# An antibody Fv against a Salinivibrio DUF3293 domain-containing protein

Target sequence: MCDPDNQQELWKTYQSIAFHAPQAPDAEAFAILTAFNPRSQPLSEKENQSRNAQLESAMTQQGIRYWPMNGGAPDGSWYEPGFAVAVDKHEAMLLAQQWQQNAIYWVENDSLWLLPVLMDAFTPQSLNVRFSSLFTAATR

Starting Fv: VH: QVQLVQSGAEVKKPGASVKVSCKASGYTFTDEYIHWVRQAPGQGLEWMGYINPLTGLTKYNEKFRGKATMTSDTSASTAYMELSSLRSDDTAVYYCARPDDKDPYFAYWGQGTTVTVSS VL: DIVMTQSPSTLSASVGDRVTITCKASQDVFKYVAWYQQKPGKAPKLLISDASNLQSGVPSRFSGSGSGTEFTLTISSLQPDDFATYFCQQSTKSPATFGQGTKLEIK

The site spanned the target's helical Gln61 and Gln62, loop residues Asp26 and Arg65, and Trp67 on a strand. Numbering is sequential along each chain. Structures and binding outcomes were all computed, and none were measured. Each round modified the best design so far, called the reference.

## The heavy chain at the target helix

Round 1 changed heavy-chain Asp103 to Leu in CDR-H3, where the aspartate had grazed target Thr60. This yielded a looser predicted binder and was dropped. No reliable pose emerged, and so faint a contact did not explain the loss.

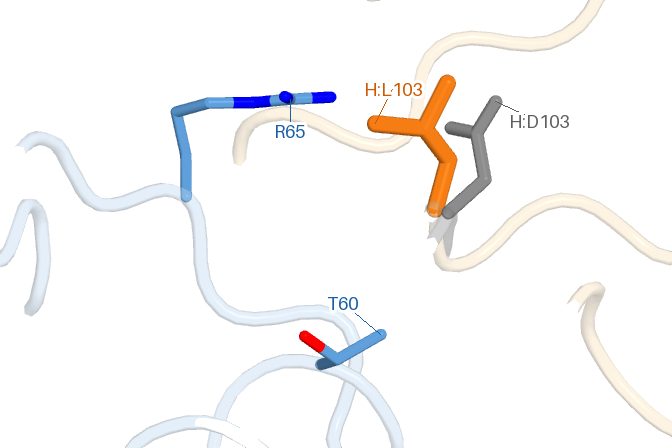
Heavy-chain Asp103 (gray) to Leu (orange), overlaid on the reference pose beside target Thr60 and Arg65 (blue). Each close-up shows one of several predicted models, with close polar atoms joined by dashes; the text counts only contacts that most of the models share.

Round 2 changed heavy-chain Glu32 to His in CDR-H1, where the glutamate had only brushed target Gln61. The variant was a far stronger predicted binder and became the reference. The histidine packed against Gln61, which also gained a hydrogen bond from the backbone of heavy-chain Asp100. A largely uncharged side chain probably settled there more easily, since burying a carboxylate is costly.

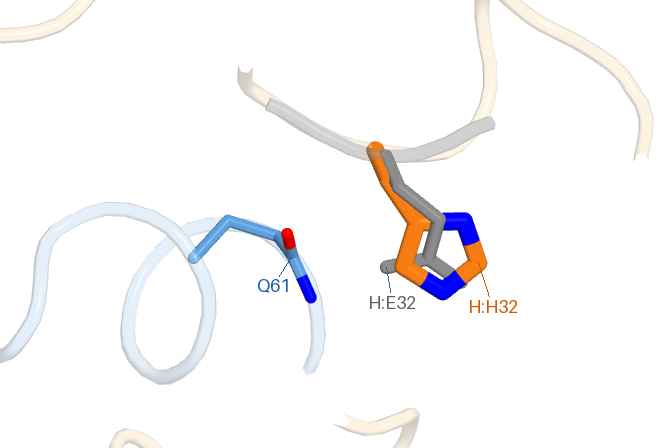
Heavy-chain Glu32 to His, beside target Gln61.

Round 3 changed heavy-chain Pro104 to His in CDR-H3, at a point of light contact with target Thr60, Gly63 and Arg65. This was likely a large setback, and proline stayed. The variant could not be placed reliably; perhaps the loop needed proline's compact, rigid ring.

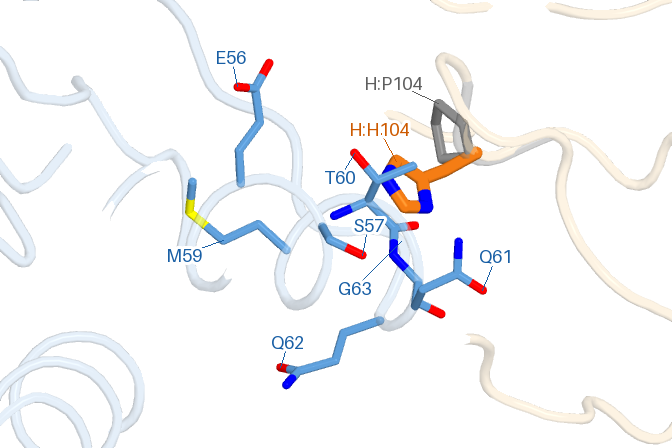
Heavy-chain Pro104 to His, overlaid on the reference pose near target Thr60 and Gly63.

## From the helix to the Asp26 loop

Round 4 changed heavy-chain Tyr50 to Asp, light-chain Tyr32 to Phe and light-chain Ser91 to Phe. Tyr50 had rested against target Gln62, and Ser91 had hydrogen-bonded to target Arg65. Tyr32 had packed against target Asp26, Arg65 and Trp67, hydrogen-bonding to Asp26 and Trp67. Predicted affinity was far lower, and the reference stood. No dependable pose was found. Lost hydroxyls or lost packing could have contributed.

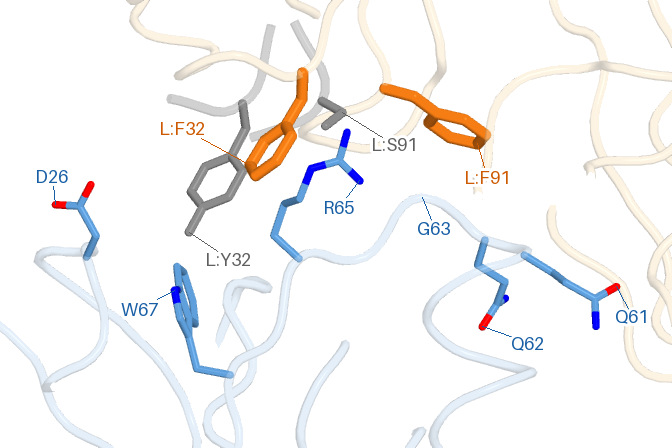
Light-chain Tyr32 to Phe and Ser91 to Phe, near target Asp26, Arg65 and Trp67.

Round 5 changed heavy-chain Asp31 to Ile in CDR-H1, where the aspartate had skimmed target Ser57 and Gln61. This gave a much looser predicted binder and was discarded. Its placement was uncertain, and the old contacts offered no explanation.

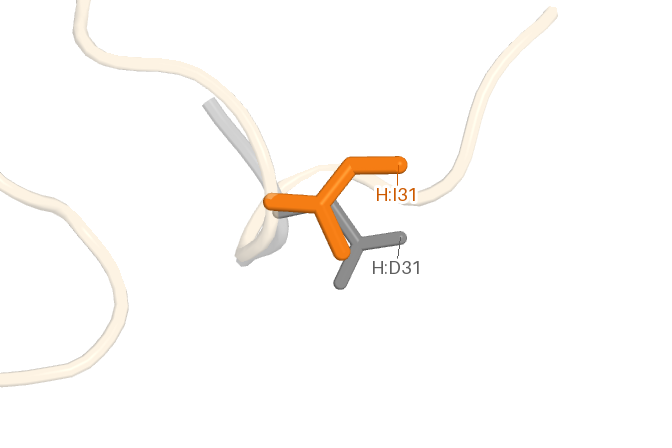
Heavy-chain Asp31 to Ile, overlaid on the reference pose.

Round 6 changed heavy-chain His32 to Gln and light-chain Thr92 to Phe. The histidine had leaned on target Gln61, while the CDR-L3 threonine had scarcely reached target Arg65 and Ala86. The variant was modelled as a stronger binder and became the reference. Gln32 kept the packing and added a hydrogen bond to Gln61, and Phe92 lay against target Ala27. Light-chain Ser91 now bonded to Arg65 through its backbone instead of its side chain. Either amide pairing or added nonpolar contact may have helped.

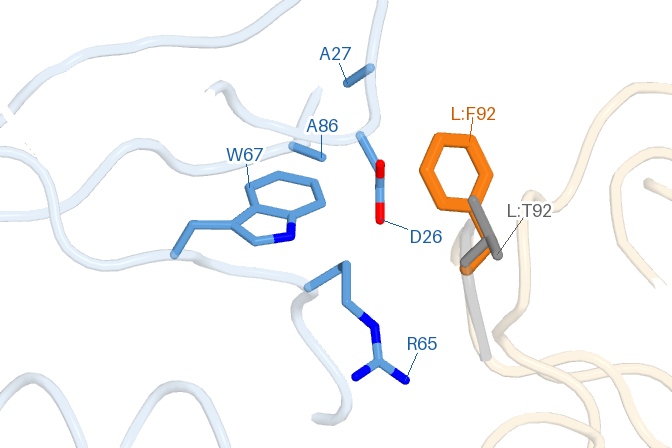
Light-chain Thr92 to Phe, near target Ala27, Arg65 and Ala86.

Round 7 changed heavy-chain Gln32 to Leu, heavy-chain Thr58 to Ile and light-chain Phe30 to Arg. Gln32 had packed and hydrogen-bonded with target Gln61, Thr58 had made no lasting contact, and Phe30 in CDR-L1 had covered target Asp26 and Ala27. The combination was likely an improvement and was carried forward.

Arg30 packed against Asp26, formed a salt bridge with it and hydrogen-bonded to its backbone. Leu32 retained only the packing on Gln61, and Ile58 stayed disengaged. Light-chain Tyr32 let go of Asp26, and light-chain Phe92 left Ala27. Charge pairing was a plausible source of the gain, although it was not tested alone.

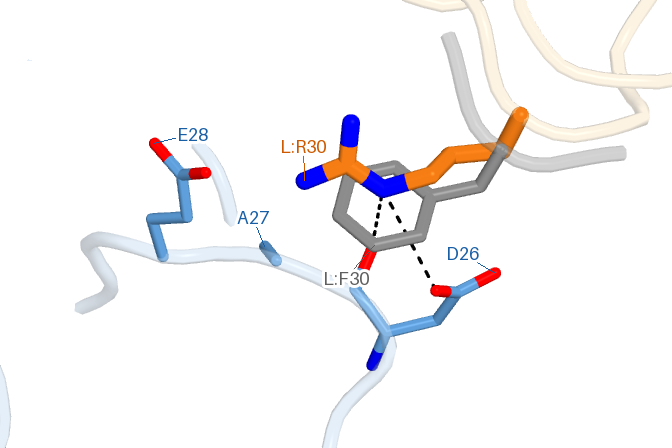
Light-chain Phe30 to Arg, beside target Asp26, Ala27 and Glu28.

## Around Gln61 and Arg65

Round 8 changed heavy-chain Leu32 to Tyr, replacing a side chain that lay against target Gln61. Computed affinity was similar, so leucine stayed. Tyrosine packed there too, suggesting that the position accepted uncharged side chains of different shapes.

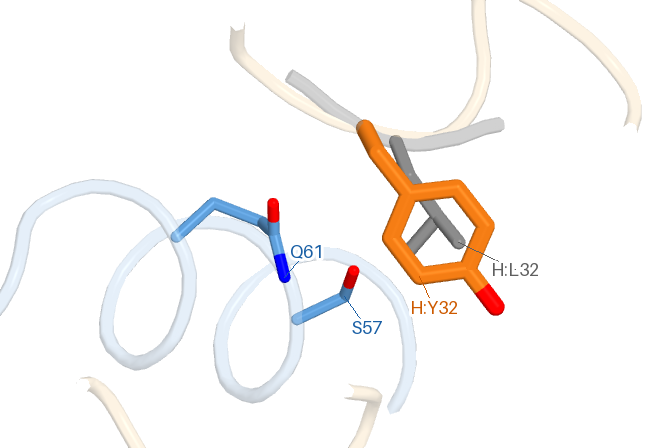
Heavy-chain Leu32 to Tyr, near target Ser57 and Gln61.

Round 9 changed heavy-chain His35 to Thr, heavy-chain Asp100 to Tyr and light-chain Ser91 to Tyr. His35 had hydrogen-bonded to the backbone of target Gln61, while Asp100 and Ser91 had used their own backbones to bond to target Gln61 and Arg65, respectively. The result was a far looser predicted binder, which was set aside. It had no trustworthy pose. Threonine may have been too short, or the new rings too bulky.

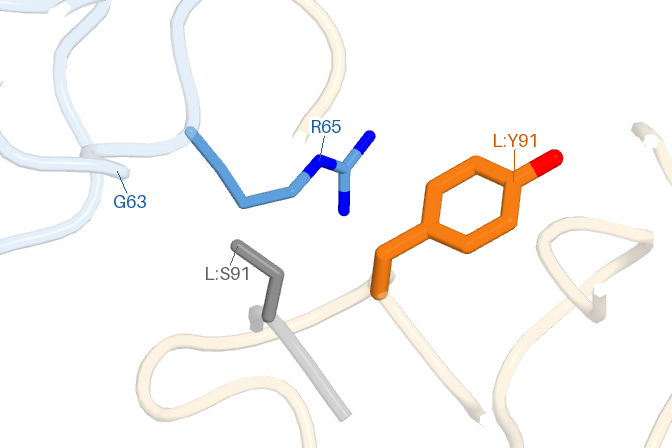
Light-chain Ser91 to Tyr, near target Gly63 and Arg65.

Round 10 changed light-chain Phe92 to Val, where the ring by then only grazed target Asp26 and Arg65. The variant was a weaker predicted binder, and phenylalanine stayed. Valine just brushed Arg65. Light-chain Tyr32 regained its hydrogen bond to Asp26, but light-chain Arg30 lost its bond to that residue's backbone. The larger ring may have helped position its neighbours.

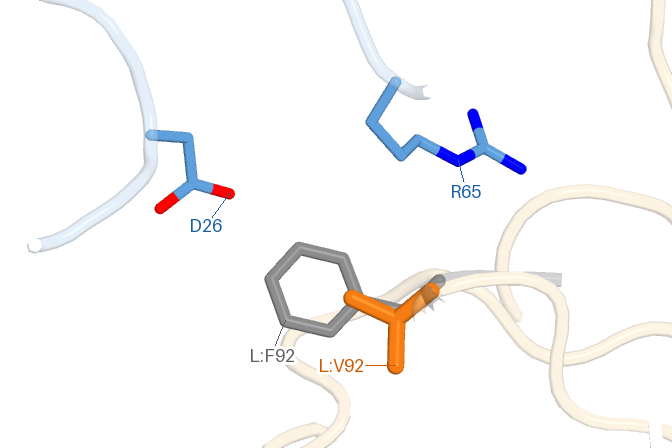
Light-chain Phe92 to Val, near target Asp26 and Arg65.

## The interface tyrosines and their neighbours

Round 11 changed heavy-chain Tyr33 to Gln, heavy-chain Tyr105 to Arg and light-chain Tyr32 to Asn. Tyr33 had packed and hydrogen-bonded with target Gln61 and Gln62, and Tyr105 had bonded to target Arg65. Tyr32 had rested on target Arg65 and Trp67, bonding to the latter. This was likely a major setback, and the reference held. No pose was convincing. Losing aromatic surfaces could have hurt, as could placing arginine near another positive charge.

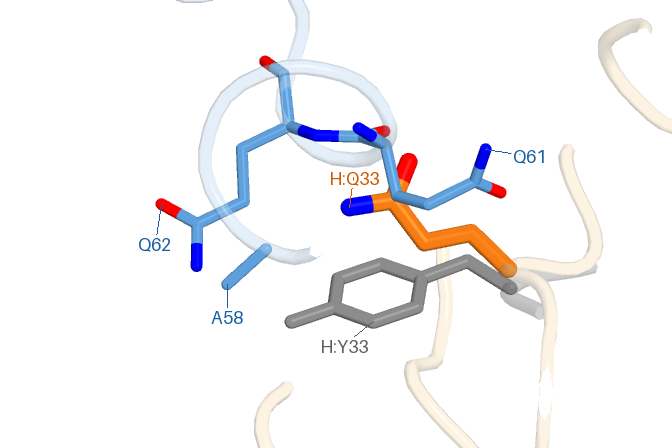
Heavy-chain Tyr33 to Gln, overlaid on the reference pose near target Gln61 and Gln62.

Round 12 changed heavy-chain Leu32 to Phe and heavy-chain Tyr33 to Arg. Both had contacted target Gln61, and the tyrosine had also held target Gln62. Expected affinity was much lower, and neither change was kept. The pose was unresolved, but since position 32 had tolerated a ring in round 8, losing Tyr33 was the likelier cause.

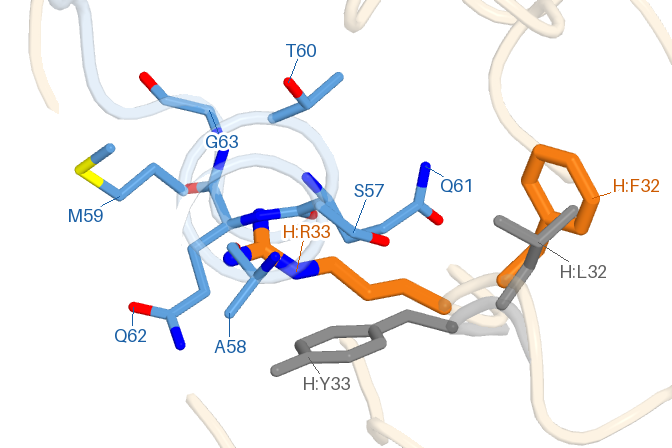
Heavy-chain Leu32 to Phe and Tyr33 to Arg, overlaid on the reference pose near target Gln61 and Gln62.

Round 13 changed light-chain Arg30 to Ser and light-chain Ser91 to Thr. The arginine had paired with target Asp26, and the backbone of Ser91 had bonded to target Arg65. This produced a far looser modelled binder and was dropped. Ser30 hydrogen-bonded to Asp26 but lacked the salt bridge, packing and backbone contact. Thr91 kept its backbone bond to Arg65 and added a side-chain bond. Losing arginine probably mattered more, though threonine's extra methyl could not be excluded.

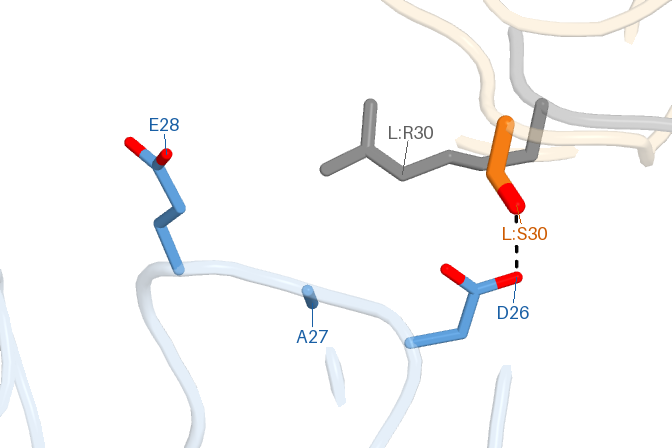
Light-chain Arg30 to Ser, beside target Asp26, Ala27 and Glu28.

Round 14 changed heavy-chain Tyr33 to Lys and light-chain Phe92 to Val. The tyrosine had engaged target Gln61 and Gln62, and the phenylalanine had skimmed target Asp26 and Arg65. The pair was likely a large setback and was not kept. No reliable pose resulted. Valine alone had cost less, so replacing the tyrosine ring with a flexible, charged chain probably deepened the loss.

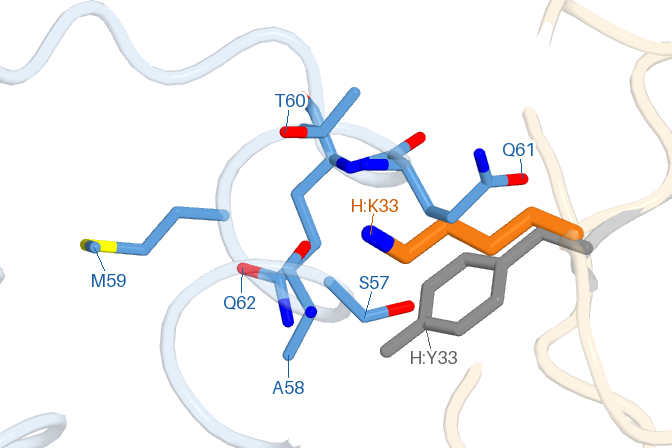
Heavy-chain Tyr33 to Lys, overlaid on the reference pose near target Gln61 and Gln62.

Round 15 changed heavy-chain Asp100 to Tyr, heavy-chain Lys102 to Tyr and light-chain Tyr32 to Ala. The backbone of Asp100 had bonded to target Gln61, Lys102 had brushed target Thr60, and Tyr32 had lain against target Arg65 and Trp67. Predicted affinity was far lower, and the reference stood. Placement was again uncertain. Alanine may have left a gap, or the added rings may have distorted CDR-H3.

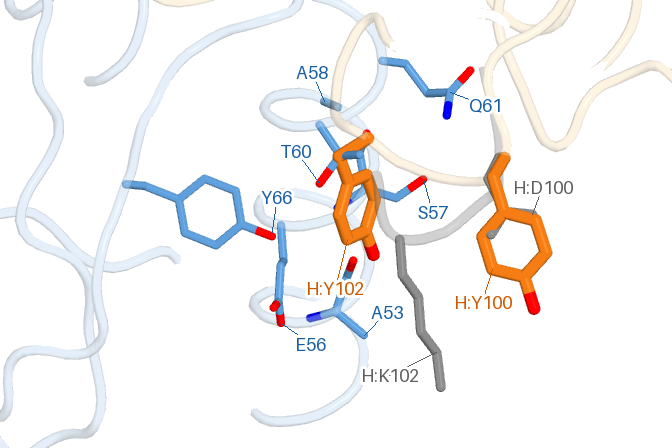
Heavy-chain Asp100 to Tyr and Lys102 to Tyr, overlaid on the reference pose near target Ser57, Thr60 and Gln61.

## The whole interface

The best design came from round 7, differing from the start by heavy-chain Leu32 and Ile58 and light-chain Arg30 and Phe92. It was predicted to bind far better than the start, with moderate confidence in its modelled interface.

Its sequence: VH: QVQLVQSGAEVKKPGASVKVSCKASGYTFTDLYIHWVRQAPGQGLEWMGYINPLTGLIKYNEKFRGKATMTSDTSASTAYMELSSLRSDDTAVYYCARPDDKDPYFAYWGQGTTVTVSS VL: DIVMTQSPSTLSASVGDRVTITCKASQDVRKYVAWYQQKPGKAPKLLISDASNLQSGVPSRFSGSGSGTEFTLTISSLQPDDFATYFCQQSFKSPATFGQGTKLEIK

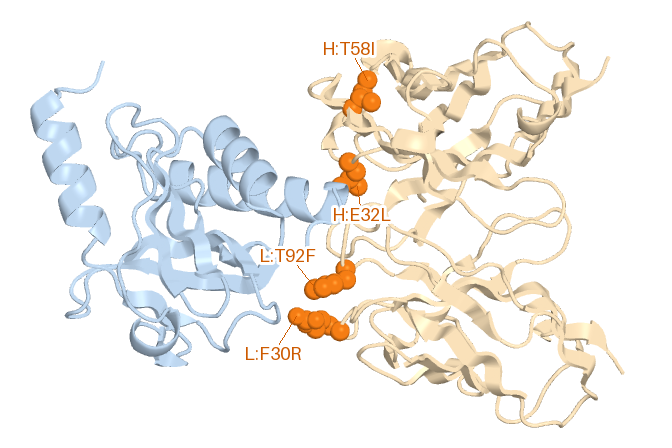
The final complex, with the target pale blue, the binder pale orange and side chains that differ from the start as orange spheres.

At target Gln61 and Gln62, the predictions favored an uncharged packing residue at heavy-chain position 32 and tyrosine at 33, supported by heavy-chain His35, Tyr50 and the Asp100 backbone. Around target Arg65 and Trp67, they favored keeping heavy-chain Pro104 and Tyr105, light-chain Tyr32 and a small light-chain Ser91. At target Asp26, they favored positively charged light-chain Arg30, with a bulky light-chain Phe92 nearby. The salt bridge from heavy-chain Lys59 to target Glu91 remained but was never probed. The predictions disfavored combinations that removed interface tyrosines or put rings at light-chain position 91, as well as hydrophobic replacements for heavy-chain Asp31 and Asp103, despite how little those aspartates touched the target.